Target: GST N-terminal domain-containing protein from Pseudomonadota.

Target sequence: MILYSAPPSYYSMIGRLALNAAQISFENHHMDIHVRKEQLAPWYIALNPHMTVPTLVDGKTILIDSQDILRLAATQAGNQWLDIDLNLSPQIEAVVKAHYAIPIERLTFCKAMLHLPILKFIFPRALGGIIKGLQAQLATAKDPAAVQAKITLNQSRIAYFTQGASLKEKMTLERNRVSAYLDQLPTLGNFLFGDKPSSADIVTAVLFGRLKMIGEYALVTNHARGLVLDQWFSRMQQQTAFQKSDIWLRFQWWRILLRG

Starting nanobody, numbered sequentially along the chain: QWQLVESGGGLVQAGGSLRLSCTASGFTVSDYYMGWYRQTAGNEREWVAWIFLDGTTYYADSVKGRFTISRDNAKNTVYLQMNSLKPEDTAVYYCAAFLVDIDTPGFNLYWGQGTPVTVSS

Predicted structure:
């Protein structure tokens, strides 16, 4: 079993944490998505036509969506996780669905642009270059629909960052999305839904890690239940699975530069 | 052991020229967005020029037509050719490296130590 993952990638962190928390043995193959752009290489496109990380390969099985990797981990964990509890399963699924509805890259990008205003200039032009590269691939693509979906996604990213509300107003909107997610989290035991973990604990721990990394953890600590949620995250950080999963609580720019 | 080392700064009369150099060690300049910033006393650093991964160049309005950014991959060096210098170009000039990605944007520019440029009237 091989997980193709990038160390700073949000969804790669979900994949690593899910597998480690389910006690699944895997080879962690480090993808250089920043400098070498290995996700755009022909060998990787053959595994994952969407050019995304993570990708899980287990014999003939290929999972290209972190949510499917999370489901595999929950299935393998069986009664060690609460996902199979028929009374809790619908609520756990609702939290996981609400998590994946958060466009976390928007908050991440907005925060980066507040910290480094030059990124308002760089991001649209960098994304434009990626779109041109994808357009050039379209005529020979094995999955032209996947390539076109990636083009459309990056066009919408450019539109989001160059049009409409001010950066400050966008930050408020994205902070409100995270706060609304926190409002629905249960605090029923050592883990969100009780005394065993669930898929909701996995995705929420990675979200809290991202909030720390981008300097937005005040959304947790200032929340009405912030004390309990912060204590929960402290317990998650003490889990061996969390410590093994390379969950970035700070941006580690030296690890990106050194891979080049 | 990454370093960006700027050189080529100094004193020049208005209308003159200077070429700044930025030599990288520990990484390859062609793999990054490379740029030049400048800073006057008491102000924030301001963007001057960028060279993108594909070699496309961009300039601040205040320097367009006078400054040229270039890259020599064999020497692992980025240059800023500054022509028709004005007293308002007086600043400490910093080389910067940055990387942008569609899945995880970077949060920092990596900086050199700077090279001072003084343009006298």
């Amino acid at each position: 079993m091989i997980l193709y993952s990038a160390p700073p990638s949000y969804y790669s962190m979900i994949g690593r944490l899910a597998l480690n928390a389910a006690q699944i043995s895997f080879e962690n193959h480090h993808m250089d998505i920043h400098v070498r752009k290995e996700q755009l290489a022909p060998w990787y496109i053959a595994l994952n036509p969407h050019m995304t990380v993570p990708t899980l390969v287990d014999g003939k099985t290929i999972l290209i969506d972190s949510q499917d990797i999370l489901r595999l981990a929950a299935t393998q964990a069986g009664n060690q996780w609460l996902d199979i509890d028929l009374n809790l399963s619908p609520q756990i699924e609702a939290v996981v669905k609400a998590h994946y509805a958060i466009p976390i890259e928007r908050l991440t990008f907005c925060k980066a642009m507040l910290h480094l205003p030059i990124l308002k200039f760089i991001f649209p032009r960098a994304l434009g270059g990626i779109i041109k590269g994808l357009q050039a691939q379209l005529a020979t693509a094995k999955d032209p629909a996947a390539v076109q979906a990636k083009i459309t996604l990056n066009q919408s990213r450019i539109a989001y960052f160059t049009q409409g509300a001010s950066l400050k107003e966008k930050m408020t909107l994205e902070r409100n999305r995270v706060s609304a997610y926190l409002d629905q989290l249960p605090t029923l035991g050592n883990f969100l839904f009780g005394d065993k973990p669930s898929s909701a604990d996995i995705v929420t721990a990675v979200l809290f890690g991202r909030l720390k990394m981008i300097g937005e953890y005040a959304l947790v600590t200032n929340h009405a239940r912030g004390l309990v949620l912060d204590q929960w995250f402290s317990r998650m950080q003490q889990q061996t699975a969390f410590q093994k999963s390379d969950i970035w609580l700070r941006f580690q720019w030296w690890r990106i530069l050194l891979r080049g | 052991q990454w370093q960006l080392v700027e050189s080529g700064g100094g004193l020049v009369q208005a209308g003159g020229s200077l070429r700044l150099s930025c030599t990288a060690s520990g990484f390859t300049v062609s793999d990054y967005y490379m740029g030049w910033y400048r800073q006057t006393a008491g102000n924030e650093r301001e963007w001057v020029a960028w060279i993108f991964l594909d070699g496309t160049t961009y300039y601040a309005d205040s320097v367009k037509g006078r400054f040229t950014i270039s890259r020599d991959n064999a020497k692992n060096t980025v240059y800023l050719q500054m022509n028709s210098l004005k007293p308002e170009d007086t600043a400490v000039y910093y080389c910067a490296a940055f990387l942008v990605d569609i899945d995880t944007p970077g949060f920092n520019l990596y900086w050199g130590q700077g090279t001072p440029v003084t343009v006298s009237s």

All structures and outcomes here are computed predictions, untested by experiment.

## Trial 1: F107→L

What happens when the binder's CDR3 takes F107→L?

Prediction: This is expected to hurt, so the starting design remains the reference, the best design so far. F107 rests against target T108, A112, M213, I214 and F251, with a backbone hydrogen bond to H115. The variant cannot be placed reliably on the target, perhaps because leucine fills this largely hydrophobic site less fully.

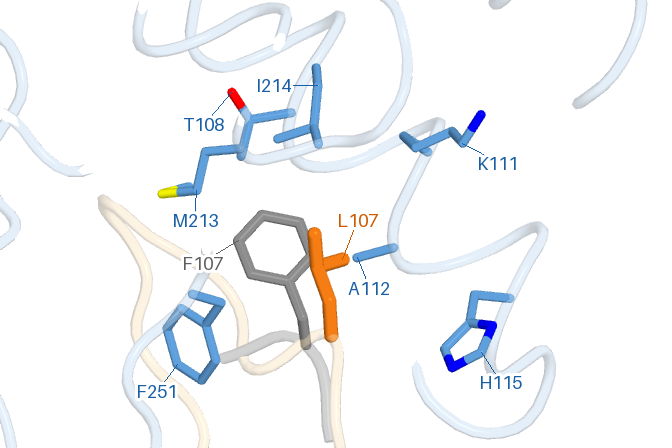
Binder F107→L, with the old side chain gray, the new one orange, and target residues including A112, H115 and F251 blue. Throughout, dashed lines are the polar contacts of just the one model drawn; a bond that most other predictions lack is treated as absent in the text.

## Trial 2: D31→L

How does the binder fare with D31→L in CDR1?

Prediction: The substitution is expected to hurt. D31 lies against target V35, which might seem a good partner for leucine, yet the variant has no dependable binding position. The contacts do not explain why.

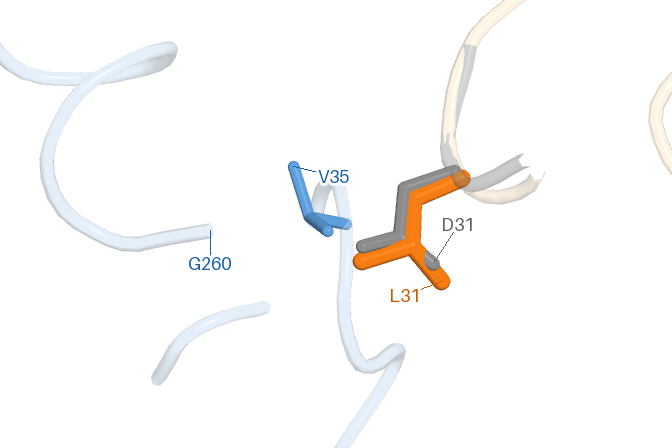
Binder D31→L, overlaid on the reference pose, with target V35 and G260.

## Trial 3: F52→L, T104→V, N108→G

What comes of combining F52→L in CDR2 with T104→V and N108→G in CDR3?

Prediction: Little change is expected, and the reference stands. L52 keeps target I122 but loses R125. V104 keeps target P8 and adds S9, but lacks the backbone hydrogen bond to H34. Binder position 108 only grazes the target in either form. Among other shifts, binder D54 gains a salt bridge to target R125, so gains and losses may cancel.

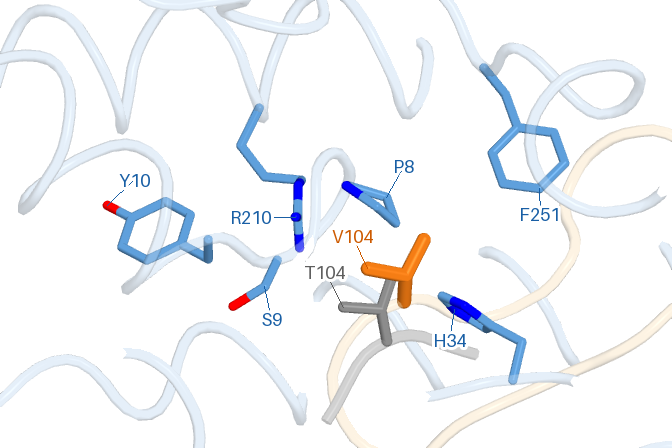
Binder T104→V with target P8, S9 and H34.

## Trial 4: D103→F

Does D103→F in CDR3 help or hurt?

Prediction: It is expected to hurt. D103 sits at the fringe of target I33, K150 and R157, and with phenylalanine the binder's placement becomes uncertain. An acidic side chain probably suits those basic neighbours better than a bulky nonpolar ring.

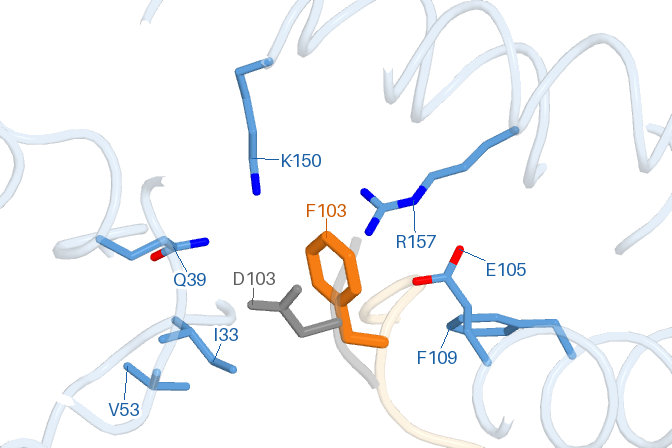
Binder D103→F with target I33, K150 and R157.

## Trial 5: T104→S

What is the effect of T104→S in CDR3?

Prediction: Serine is expected to hurt. T104 touches target P8 and makes a backbone hydrogen bond to H34, whereas the variant yields no trustworthy complex. Serine keeps the hydroxyl but lacks the methyl group, suggesting that nonpolar bulk or branching matters here.

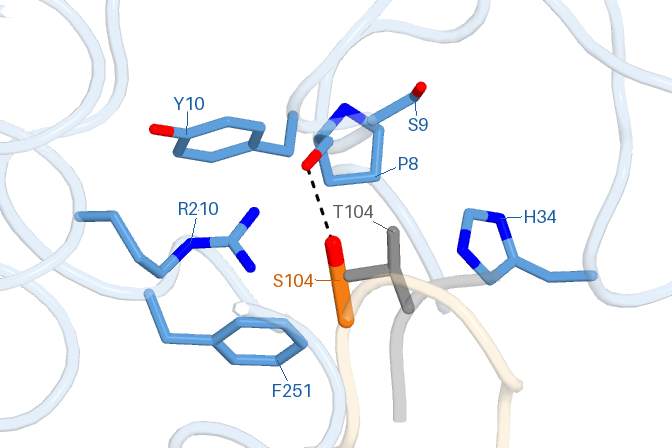
Binder T104→S with target P8, H34 and F251.

## Trial 6: Y33→H

How does Y33→H in CDR1 compare with the reference?

Prediction: This change is expected to hurt. Y33 leans on target I122 and A126, and the variant has no well-defined fit. The smaller, more polar histidine may cover these hydrophobic helix residues poorly.

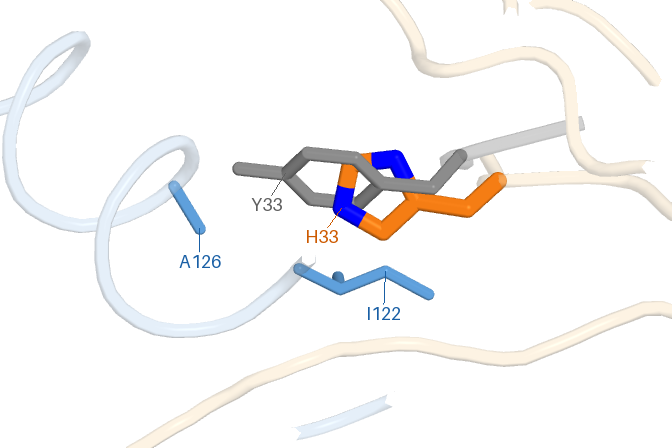
Binder Y33→H with target I122 and A126.

## Trial 7: T104→V, G106→F, F107→L

What if CDR3 takes T104→V, G106→F and F107→L together?

Prediction: The combination is expected to hurt. In the reference, T104 meets target P8 and H34, G106 skims A112, L119 and F251, and F107 occupies the site around A112. The variant's contacts cannot be assigned reliably. F107→L is unfavorable alone, and a ring replacing glycine could crowd the loop, but their shares here are unknown.

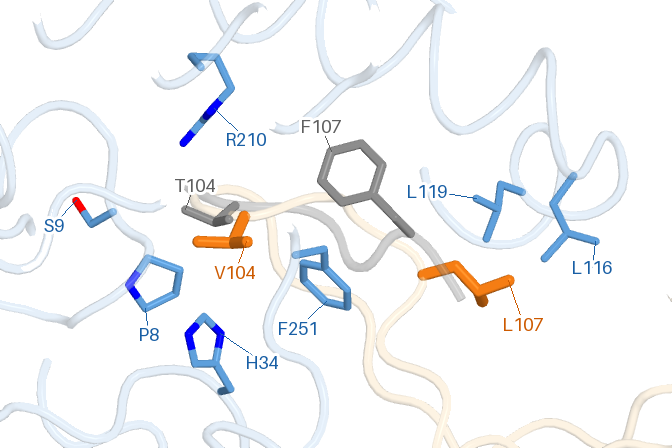
Binder F107→L and T104→V with target P8, H34, L116 and L119.

## Trial 8: Y58→T

What follows from Y58→T in CDR2?

Prediction: Threonine is expected to hurt. Y58 lies against target F121 and R125, and without it no convincing arrangement emerges. A short side chain probably cannot reach across to these residues as tyrosine does.

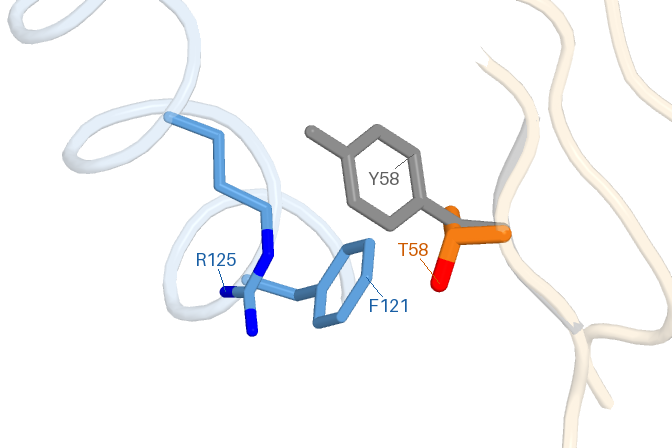
Binder Y58→T, overlaid on the reference pose, with target F121 and R125.

## Trial 9: Y32→A, F98→L, T104→V

How does Y32→A in CDR1 fare alongside F98→L and T104→V in CDR3?

Prediction: Together they are expected to help greatly, and all three enter the new reference. A32 gives up tyrosine's contacts with target V35 and L257. L98 only brushes target L119 and I122, where F98 sits firmly. V104 keeps target P8 and exchanges the H34 hydrogen bond for contact with F251.

Elsewhere, binder F52 gains target A126 and binder L99 gains target W253, while some other contacts lapse. Valine may suit the nonpolar P8 and F251, and CDR3 may settle better overall, but no single substitution can take the credit.

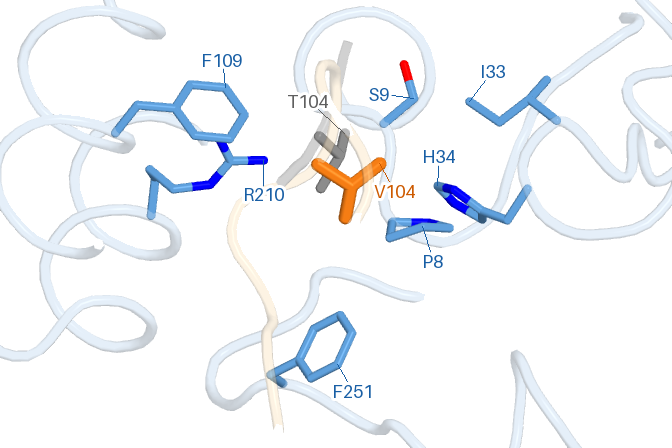
Binder T104→V with target P8, H34 and F251.

## Trial 10: L99→R, G106→S, F107→L

What do L99→R, G106→S and F107→L do in CDR3?

Prediction: They are expected to hurt badly and are not kept. R99 retains target I256 and L257 and adds H34, but loses F251 and W253. S106 presses more closely on target F251. L107 keeps target A112, gains I214 and makes a backbone hydrogen bond to H115, but loses L116 and L119, which F107 covers in this reference. Burying a charge and removing a ring are both plausible costs on this hydrophobic surface.

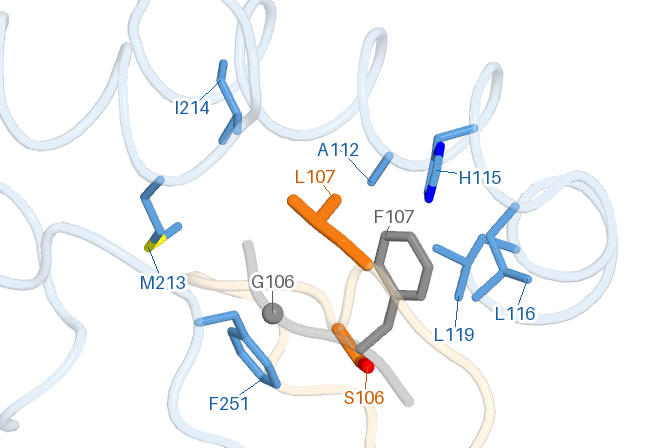
Binder F107→L and G106→S with target A112, H115, L116, L119 and F251.

## Trial 11: G106→A, F107→L, L109→F

Does the CDR3 combination G106→A, F107→L and L109→F help or hurt?

Prediction: It is expected to hurt severely. In the reference, G106 lies just within reach of target F251, F107 covers A112, H115, L116 and L119, and L109 meets target L116. The variant lacks a reliable docking position. F107→L is again a suspect, although added bulk on either side may contribute.

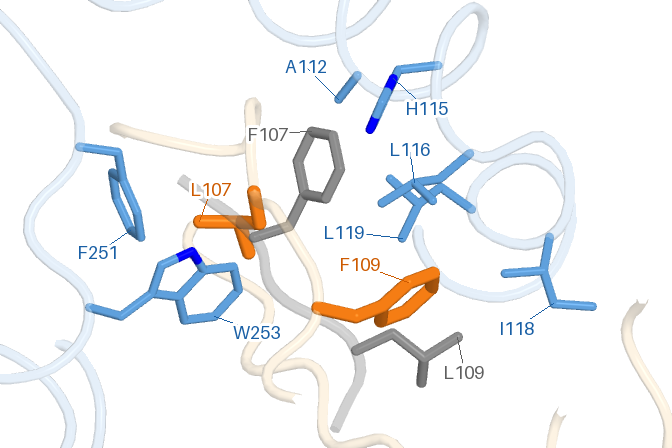
Binder F107→L and L109→F with target A112, H115, L116 and L119.

## Trial 12: N108→H

What results from N108→H in CDR3?

Prediction: Histidine is expected to help and joins the reference. N108 already touches target W253, and H108 adds a hydrogen bond to it. A ring that both packs and hydrogen-bonds plausibly suits tryptophan. The binder also shifts, which may contribute: its F52 gains target I118 and F121, while its D31 leaves target V35.

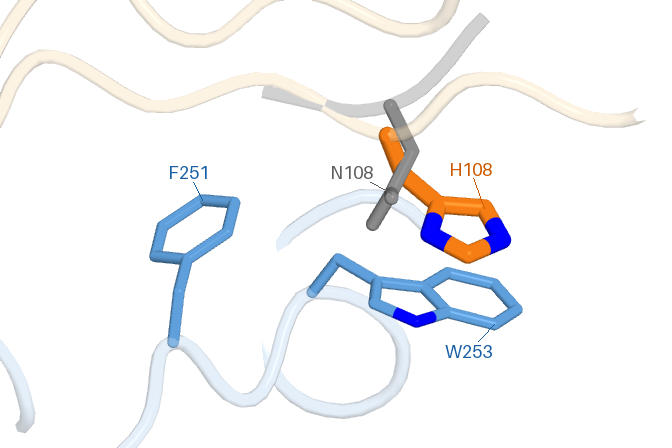
Binder N108→H with target F251 and W253.

## Trial 13: A32→Y

How does the design respond to A32→Y in CDR1?

Prediction: Restoring tyrosine is expected to help, and this variant becomes the reference. A32 has no consistent partner, whereas Y32 hydrogen-bonds to the backbone of target L257 and R259 and rests against R259. Its reach and hydroxyl probably explain the gain, which also hints that trial 9 owes its result to the CDR3 substitutions.

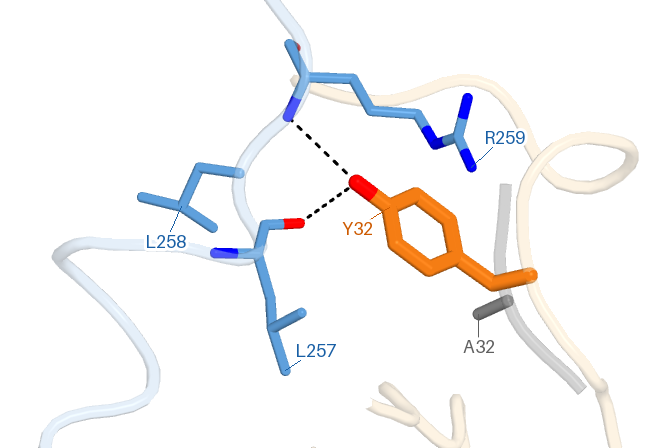
Binder A32→Y with target L257, L258 and R259.

## Trial 14: P105→E

What happens with P105→E in CDR3?

Prediction: Glutamate is expected to hurt greatly and is not kept. P105 nestles against target T108, F109 and F123. The glutamate forms a salt bridge with target R210, but loses F123 and sits close to the target's own E105. Charge repulsion and the loss of proline's rigid, nonpolar ring probably outweigh the new bridge.

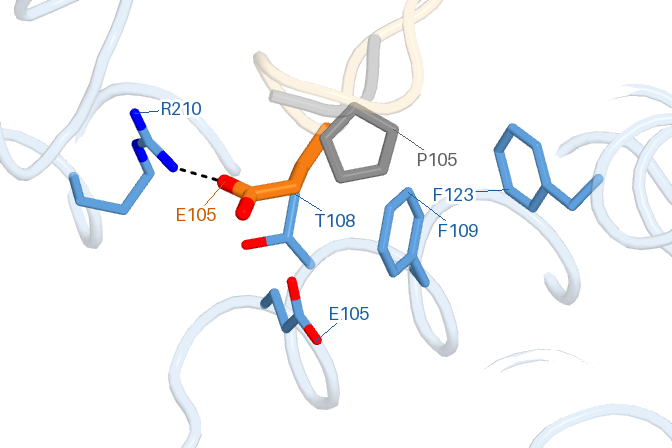
Binder P105→E with target E105, F109, F123 and R210.

## What the predictions favor

The best design is that of trial 13. It differs from the start by F98→L, T104→V and N108→H and is predicted to be far better.

Final sequence: QWQLVESGGGLVQAGGSLRLSCTASGFTVSDYYMGWYRQTAGNEREWVAWIFLDGTTYYADSVKGRFTISRDNAKNTVYLQMNSLKPEDTAVYYCAALLVDIDVPGFHLYWGQGTPVTVSS

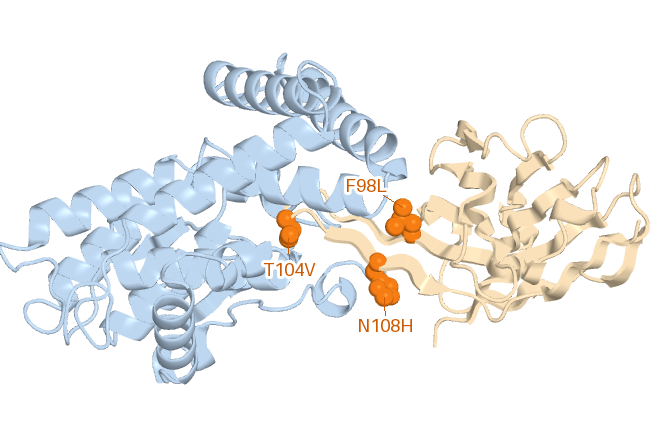
The final complex, with the target pale blue, the binder pale orange and side chains that differ from the start as orange spheres.

The predictions favor a largely hydrophobic CDR3. Binder P105 supplies a compact ring against target F109 and F123, and binder F107 an aromatic one against target A112, H115, L116 and L119. Binder L99, V100 and I102 extend this nonpolar surface. L98 and V104 belong to the favored combination, though neither is tested alone.

Around that core, rings are preferred. Binder Y33, F52 and Y58 cover the target helix from I118 to R125, while binder Y32 and H108 hydrogen-bond to the target's C-terminal region. In the final model, acidic binder D54 and D103 pair with target R125 and K37.

The predictions disfavor smaller replacements for binder Y33, Y58 and F107, as well as serine at 104, hydrophobic replacements for D31 or D103, and a negative charge beside target E105.